Biochemist: What surface of the target does this binder cover?

The target, an ArnR1-like winged helix-turn-helix domain-containing protein from Acidianus, reads: MLSELYALEEIESAPRRRDELRMREINIEELISKGLIRDENGFLYLTENGIRRLSQLYGILDTLQEIYMNMSYNKNTEVKEVKDLEDLLKSGLVEIKDNYVYLTFEGIKIVAQRIADRMARAH

The starting minibinder, of 88 residues, reads: MSPEERFKLGHKLFFGILVEFFLFAATVLRNKGGELSPETIAELDRIIDEAVEEFKKAFEAGDLEKQLEVYEKYKAKLEKFYEEHVAN

Structure prediction before any mutation:
């Protein structure tokens, strides 16, 4: 999830050749086959679906961070407050108990990794 | 400290330790990733993955003392990794 986000961000920021991408564990052919990026004359570009996917990924991360913040302040997150809850459940990032939403171990790990990566970039 | 306060502290400690270890790895790779061999980078990733798994077990058991033990163990491993491969 984060590797996909970072790859799409890098391609959005400027025209890039395949060998100019700095992202680890990225499969450019997979992103092309999903219709998220295209190769035009050796340069990679986001498709319209790629732009929508990037926006969706930001929304997912914001939601996970809000659930974490609620948990850290001993507040509950109600099922009706969570956008795209089914997708988060299927991804194993959240779970439901007594009509409340909690981050799983994997959800906490993603939030922690995102924060660490942003702190490392801000140097 | 009440049992509820102890449990909440364990949760916050878990998150904070993950951020610390992930920040260590991200900073090393950002600053030195082009200089380190693929085998050395894989070793860093392995140390982090092992730490995360041991934290998961201690966190799920509700064992705050074990979480701190795991923290000290893997902090020492990461410091040794840094001295051996990153510090010049």
């Amino acid at each position: 999830m984060l590797s996909e986000l970072y790859a799409l961000e890098e391609i959005e920021s400027a025209p890039r050749r395949r060998d100019e991408l700095r992202m680890r564990e990225i499969n450019i052919e997979e992103l092309i086959s999903k219709g998220l990026i295209r190769d035009e004359n050796g340069f990679l570009y986001l498709t319209e679906n790629g732009i929508r996917r990037l926006s969706q990924l930001y929304g997912i991360l914001d939601t996970l961070q809000e659930i974490y913040m609620n948990m850290s302040y001993n507040k509950n997150t109600e099922v009706k407050e969570v956008k795209d809850l089914e997708d988060l459940l299927k991804s194993g990032l959240v779970e439901i108990k007594d009509n409340y939403v909690y981050l799983t171990f994997e959800g906490i790990k993603i939030v922690a990794q995102r924060i660490a990566d942003r702190m490392a970039r801000a140097h | 400290m009440s049992p509820e306060e102890r449990f909440k502290l364990g949760h916050k400690l878990f998150f904070g330790i993950l951020v610390e270890f992930f920040l260590f790895a991200a900073t090393v790779l950002r600053n030195k990733g082009g200089e380190l061999s693929p085998e050395t980078i894989a070793e860093l990733d392995r140390i982090i993955d092992e730490a995360v798994e041991e934290f998961k077990k201690a966190f799920e058991a509700g064992d705050l003392e074990k979480q701190l033990e795991v923290y000290e163990k893997y902090k020492a491993k990461l410091e040794k990794f840094y001295e051996e491969h990153v510090a010049n």

Structural biologist: It covers a mostly helical surface, centred on the target helix from F105 to R121 and extending to the nearby Y68, M71 and S72. The binder's first helix lies along it, with further contacts from the second. All structures and binding outcomes here are computed, and none has been measured.

Biochemist: What do H11->V and V19->Y do to the starting design?

Structural biologist: Predicted affinity decreases sharply. Binder H11 originally rests against target M71, and binder V19 against target A112. The variant cannot be placed reliably, so crowding by the larger tyrosine is only a possibility.

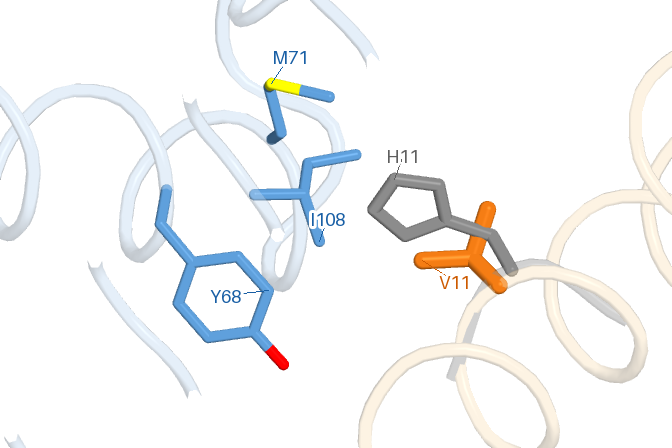
H11->V overlaid on the earlier pose near target Y68, M71 and I108, with the old side chain gray, the new one orange and target residues blue. Here and below, any dashes link polar atoms that lie close in one sampled model; the description keeps to bonds found in a majority of the models.

Biochemist: And V19->W with I41->L?

Structural biologist: This is a much poorer predicted binder, with no dependable pose. Binder I41 only grazes target R24 beforehand, while binder V19 meets target A112. Both aromatic replacements suggest limited room at position 19, though neither is tested alone.

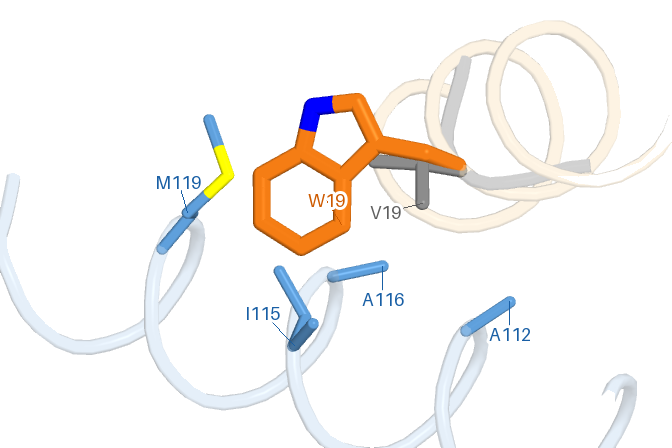
V19->W overlaid on the earlier pose, beside target A112, I115, A116 and M119.

Biochemist: What about K12->L and A26->I?

Structural biologist: Predicted affinity is lower, and the placement is uncertain. In the start, binder K12 contacts target S72, and binder A26 brushes target D117 and A120. Larger or greasier groups may suit these partly polar spots poorly.

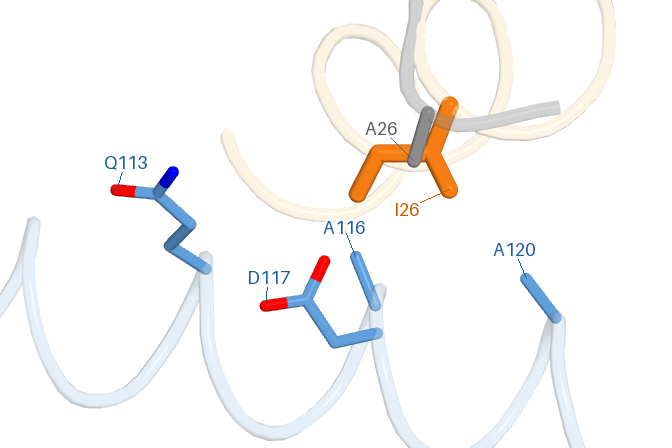
A26->I with target Q113, A116, D117 and A120.

Biochemist: How does F55->L fare?

Structural biologist: Predicted affinity increases greatly, and this variant becomes the running best. Neither side chain, on the binder's second helix, touches the target steadily, so contacts don't explain the gain. Leucine might let the binder's helices settle together differently.

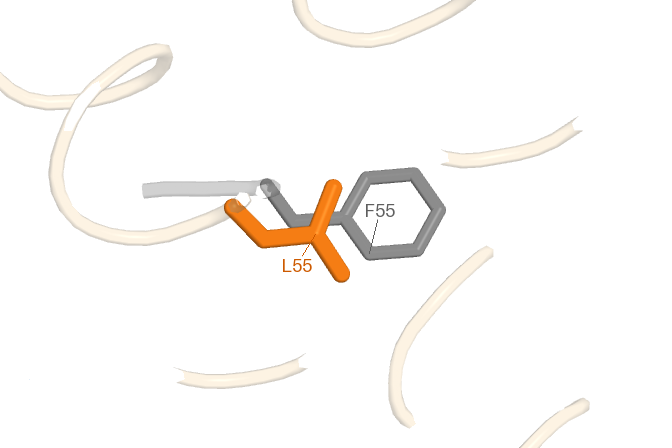
F55->L, with no target residue close enough to draw.

Biochemist: Keeping L55, what follows from K56->L and F59->I?

Structural biologist: Predicted affinity is far lower. Before the edits, binder K56 leans on target F105 and binder F59 on target I108. No reliable pose emerges afterwards; the shorter, branched replacements may cover that hydrophobic patch less well.

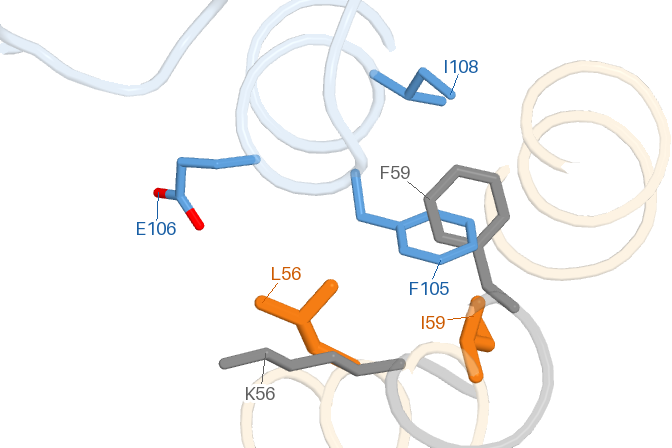
K56->L and F59->I with target F105, E106 and I108.

Biochemist: And the charge reversals R30->E and D45->K?

Structural biologist: They give a better predicted binder, and both join the running best. Binder R30 contacts target A120 and R121, hydrogen-bonding to the former's backbone, whereas E30 only skims them. Binder position 45 has no steady contact either way. Removing a positive charge near target R121 may help, but the edits aren't separated.

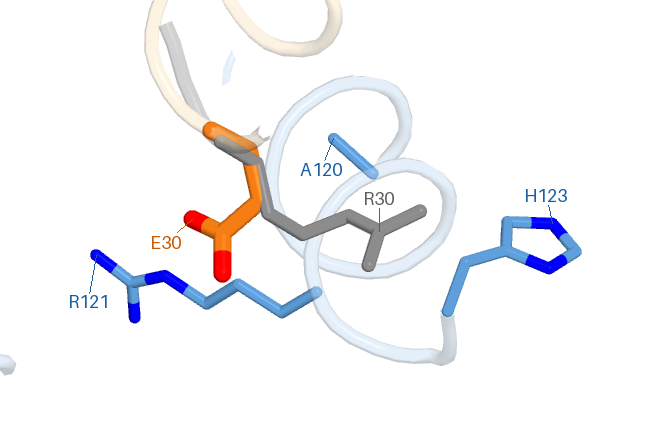
R30->E with target A120, R121 and H123.

Biochemist: What happens with F22->R and F59->A?

Structural biologist: Predicted affinity decreases steeply. Binder F22 lies across target K109, A112 and Q113, but arginine just grazes Q113 and A116. Alanine gives up binder F59's contacts with target F105 and I108. The pose shifts, and new contacts, including a salt bridge from binder R6 to target E95, apparently cannot replace the lost packing.

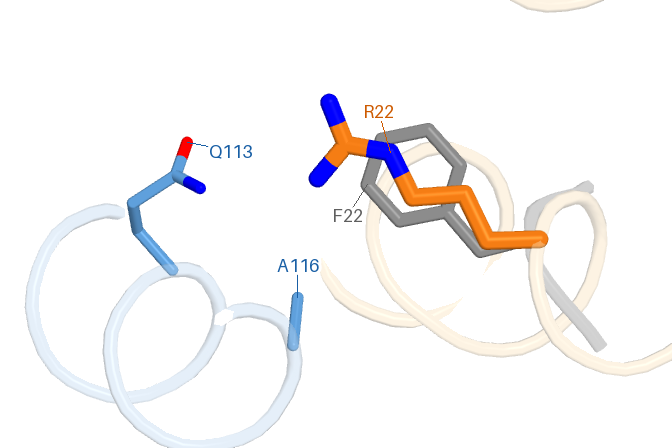
F22->R near target Q113 and A116, with the old binder overlaid on the new pose.

Biochemist: What about F14->Y and F22->Y?

Structural biologist: The variant is a far poorer predicted binder. Both rings keep their partners, position 14's being target F105 and I108. Elsewhere, binder F7, K12 and V52 lose interactions with target Y102, N74 and F105, respectively. Accommodating the added hydroxyls may disturb the wider fit.

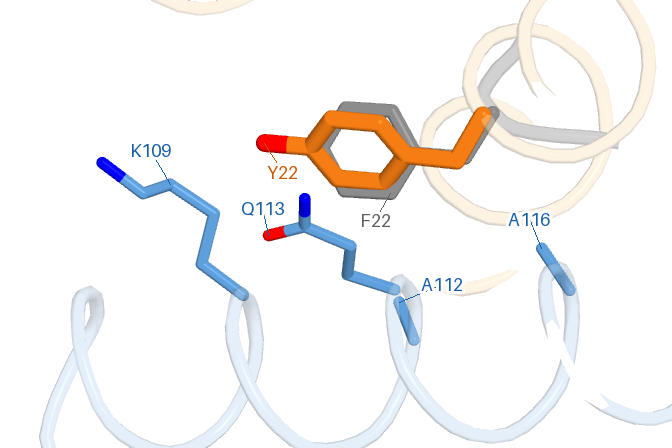
F22->Y with target K109, A112, Q113 and A116.

Biochemist: And F7->Y with K8->Q?

Structural biologist: Predicted affinity is about the same, so the running best stays. Binder position 7 loses target Y102, and position 8 trades firm contact with target M71 for light touches on M71 and N74. This end of the helix seems tolerant.

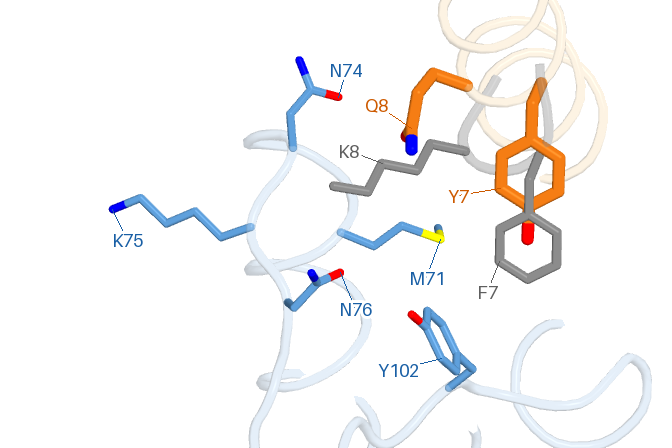
K8->Q and F7->Y with target M71, N74, K75, N76 and Y102.

Biochemist: How do F15->R and L23->F fare?

Structural biologist: Predicted affinity is much lower, with no trustworthy pose. Binder F15 normally nestles among target Y68, I108, V111, A112 and I115, while binder L23 meets target A116, M119 and A120. Burying a charge in the former, hydrophobic site is probably costly, though the bulkier residue 23 could contribute.

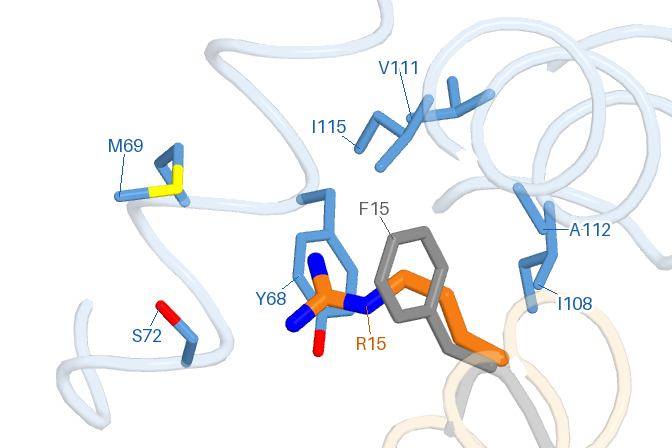
F15->R overlaid on the earlier pose, among target Y68, I108, V111, A112 and I115.

Biochemist: What do L18->V and F22->Y give?

Structural biologist: A much poorer predicted binder. Binder L18 spans target I108, K109 and A112, but valine reaches only A112. Binder Y22 also loses target K109, so thinner coverage of this helix is a plausible cause.

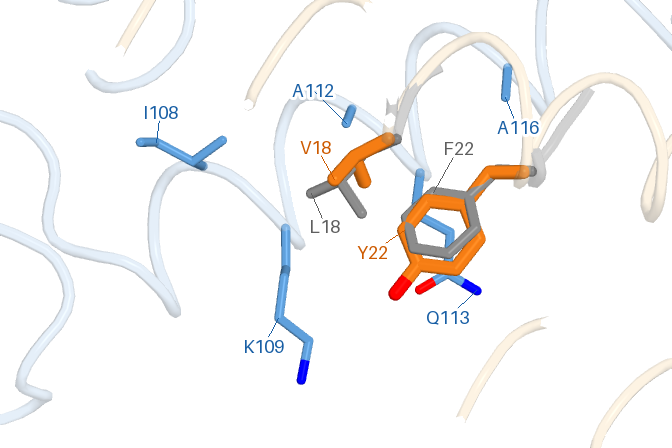
F22->Y and L18->V with target I108, K109, A112, Q113 and A116.

Biochemist: And F15->W with F59->Y?

Structural biologist: Predicted affinity decreases greatly, and the new contacts are uncertain. Tryptophan may overfill binder F15's site between target Y68 and I115, or tyrosine's hydroxyl may sit poorly by target F105 and I108.

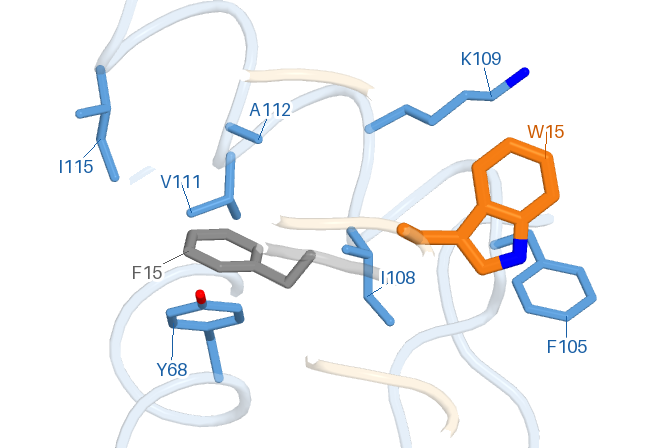
F15->W with target Y68, I108, V111, A112 and I115.

Biochemist: What does L18->I do alone?

Structural biologist: Predicted affinity is lower. Like valine, isoleucine keeps target A112 but loses I108 and K109, and binder F59 also parts from target F105 and I108. Since leucine and isoleucine are the same size, branching next to the backbone looks like the problem.

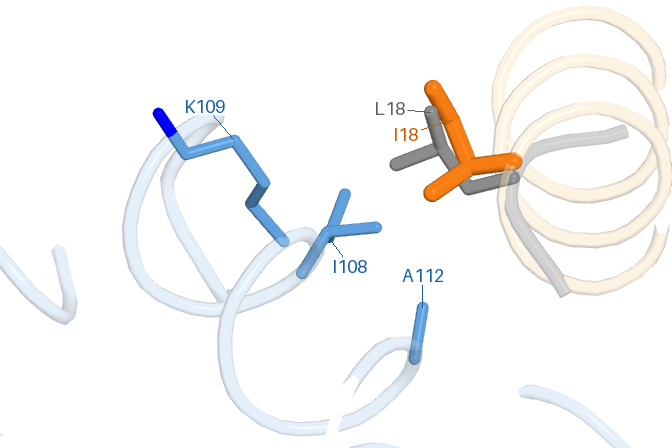
L18->I with target I108, K109 and A112.

Biochemist: And K56->E?

Structural biologist: Predicted affinity is essentially unchanged, and the edit isn't kept. Glutamate rests against target F105 as lysine does, although some contacts elsewhere lapse. The side chain's carbon stem may matter more here than its charge.

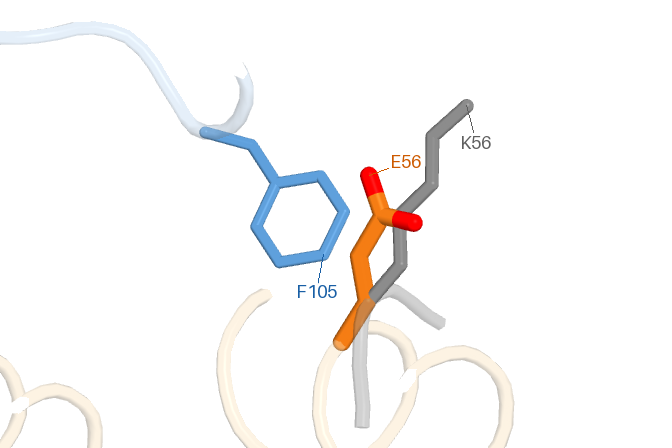
K56->E with target F105.

Biochemist: What about A26->W and K56->I?

Structural biologist: That is a far poorer predicted binder, without a credible placement. Binder A26 sits close to target A116, D117 and A120, where tryptophan may not fit. Isoleucine could also disturb position 56's contact with target F105.

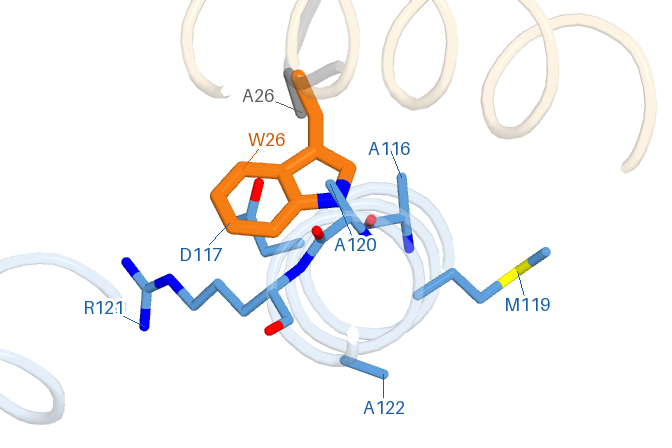
A26->W overlaid on the earlier pose, near target A116, D117, M119 and A120.

Biochemist: How do F14->V and E30->Q fare?

Structural biologist: Predicted affinity is higher, making this the running best. Binder V14 retains target F105 and I108, and Q30 turns a glancing contact into a hydrogen bond to the backbone of target A120. Binder H11 gains a hydrogen bond to the backbone of target L103. Binder L18 and L55 now reach target F105, though L18 leaves target A112. The smaller valine may allow closer seating, but either edit could be responsible.

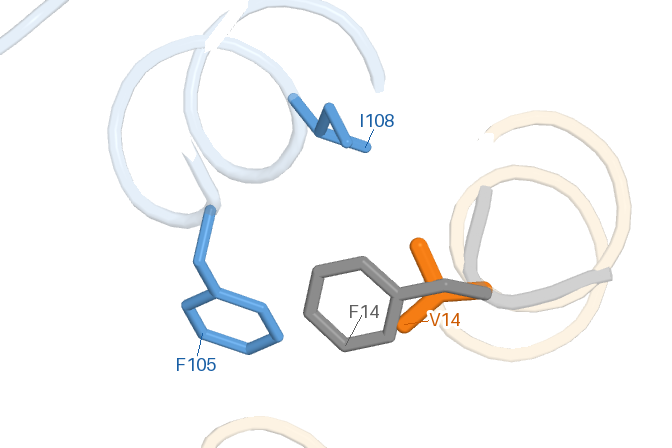
F14->V with target F105 and I108.

Biochemist: Which design is best overall?

Structural biologist: That variant, carrying F14->V, R30->Q, D45->K and F55->L relative to the start. Its predicted affinity is far higher than the start's, and its interface is modelled with confidence.

Its sequence is: MSPEERFKLGHKLVFGILVEFFLFAATVLQNKGGELSPETIAELKRIIDEAVEELKKAFEAGDLEKQLEVYEKYKAKLEKFYEEHVAN

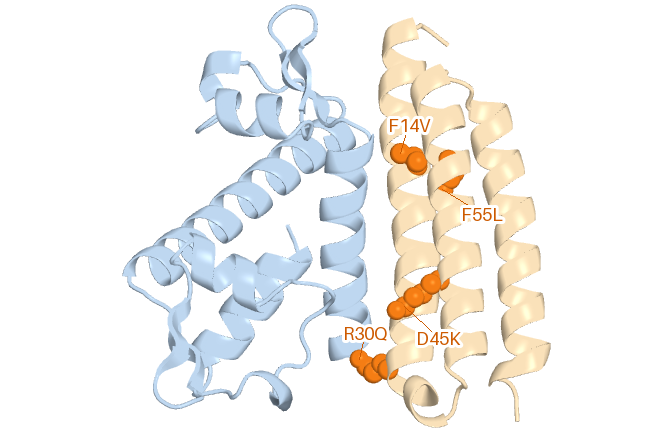
The whole final complex, with the target pale blue, the binder pale orange and side chains that differ from the start as orange spheres.

Biochemist: So what does this target want from a binder?

Structural biologist: The predictions favor a closely fitted hydrophobic stripe on the binder's first helix: phenylalanine at 15 in the site around target Y68 and V111, leucine at 18, compact valine at 19, and phenylalanine at 22 across target K109, A112 and Q113. Binder V14, L55 and F59 gather around target F105, and binder L23 covers target M119. Polar groups flank the stripe, with binder H11 and Q30 hydrogen-bonding to the target backbone. Binder positions 7 and 8 tolerate some change, and 56 accepts either charge.

The predictions argue against branching next to the backbone at binder position 18. Less firmly, because those edits come in pairs, they disfavor bulk at 19 and 26, arginine or tryptophan at 15, and replacing phenylalanine at 22 or 59, even with tyrosine.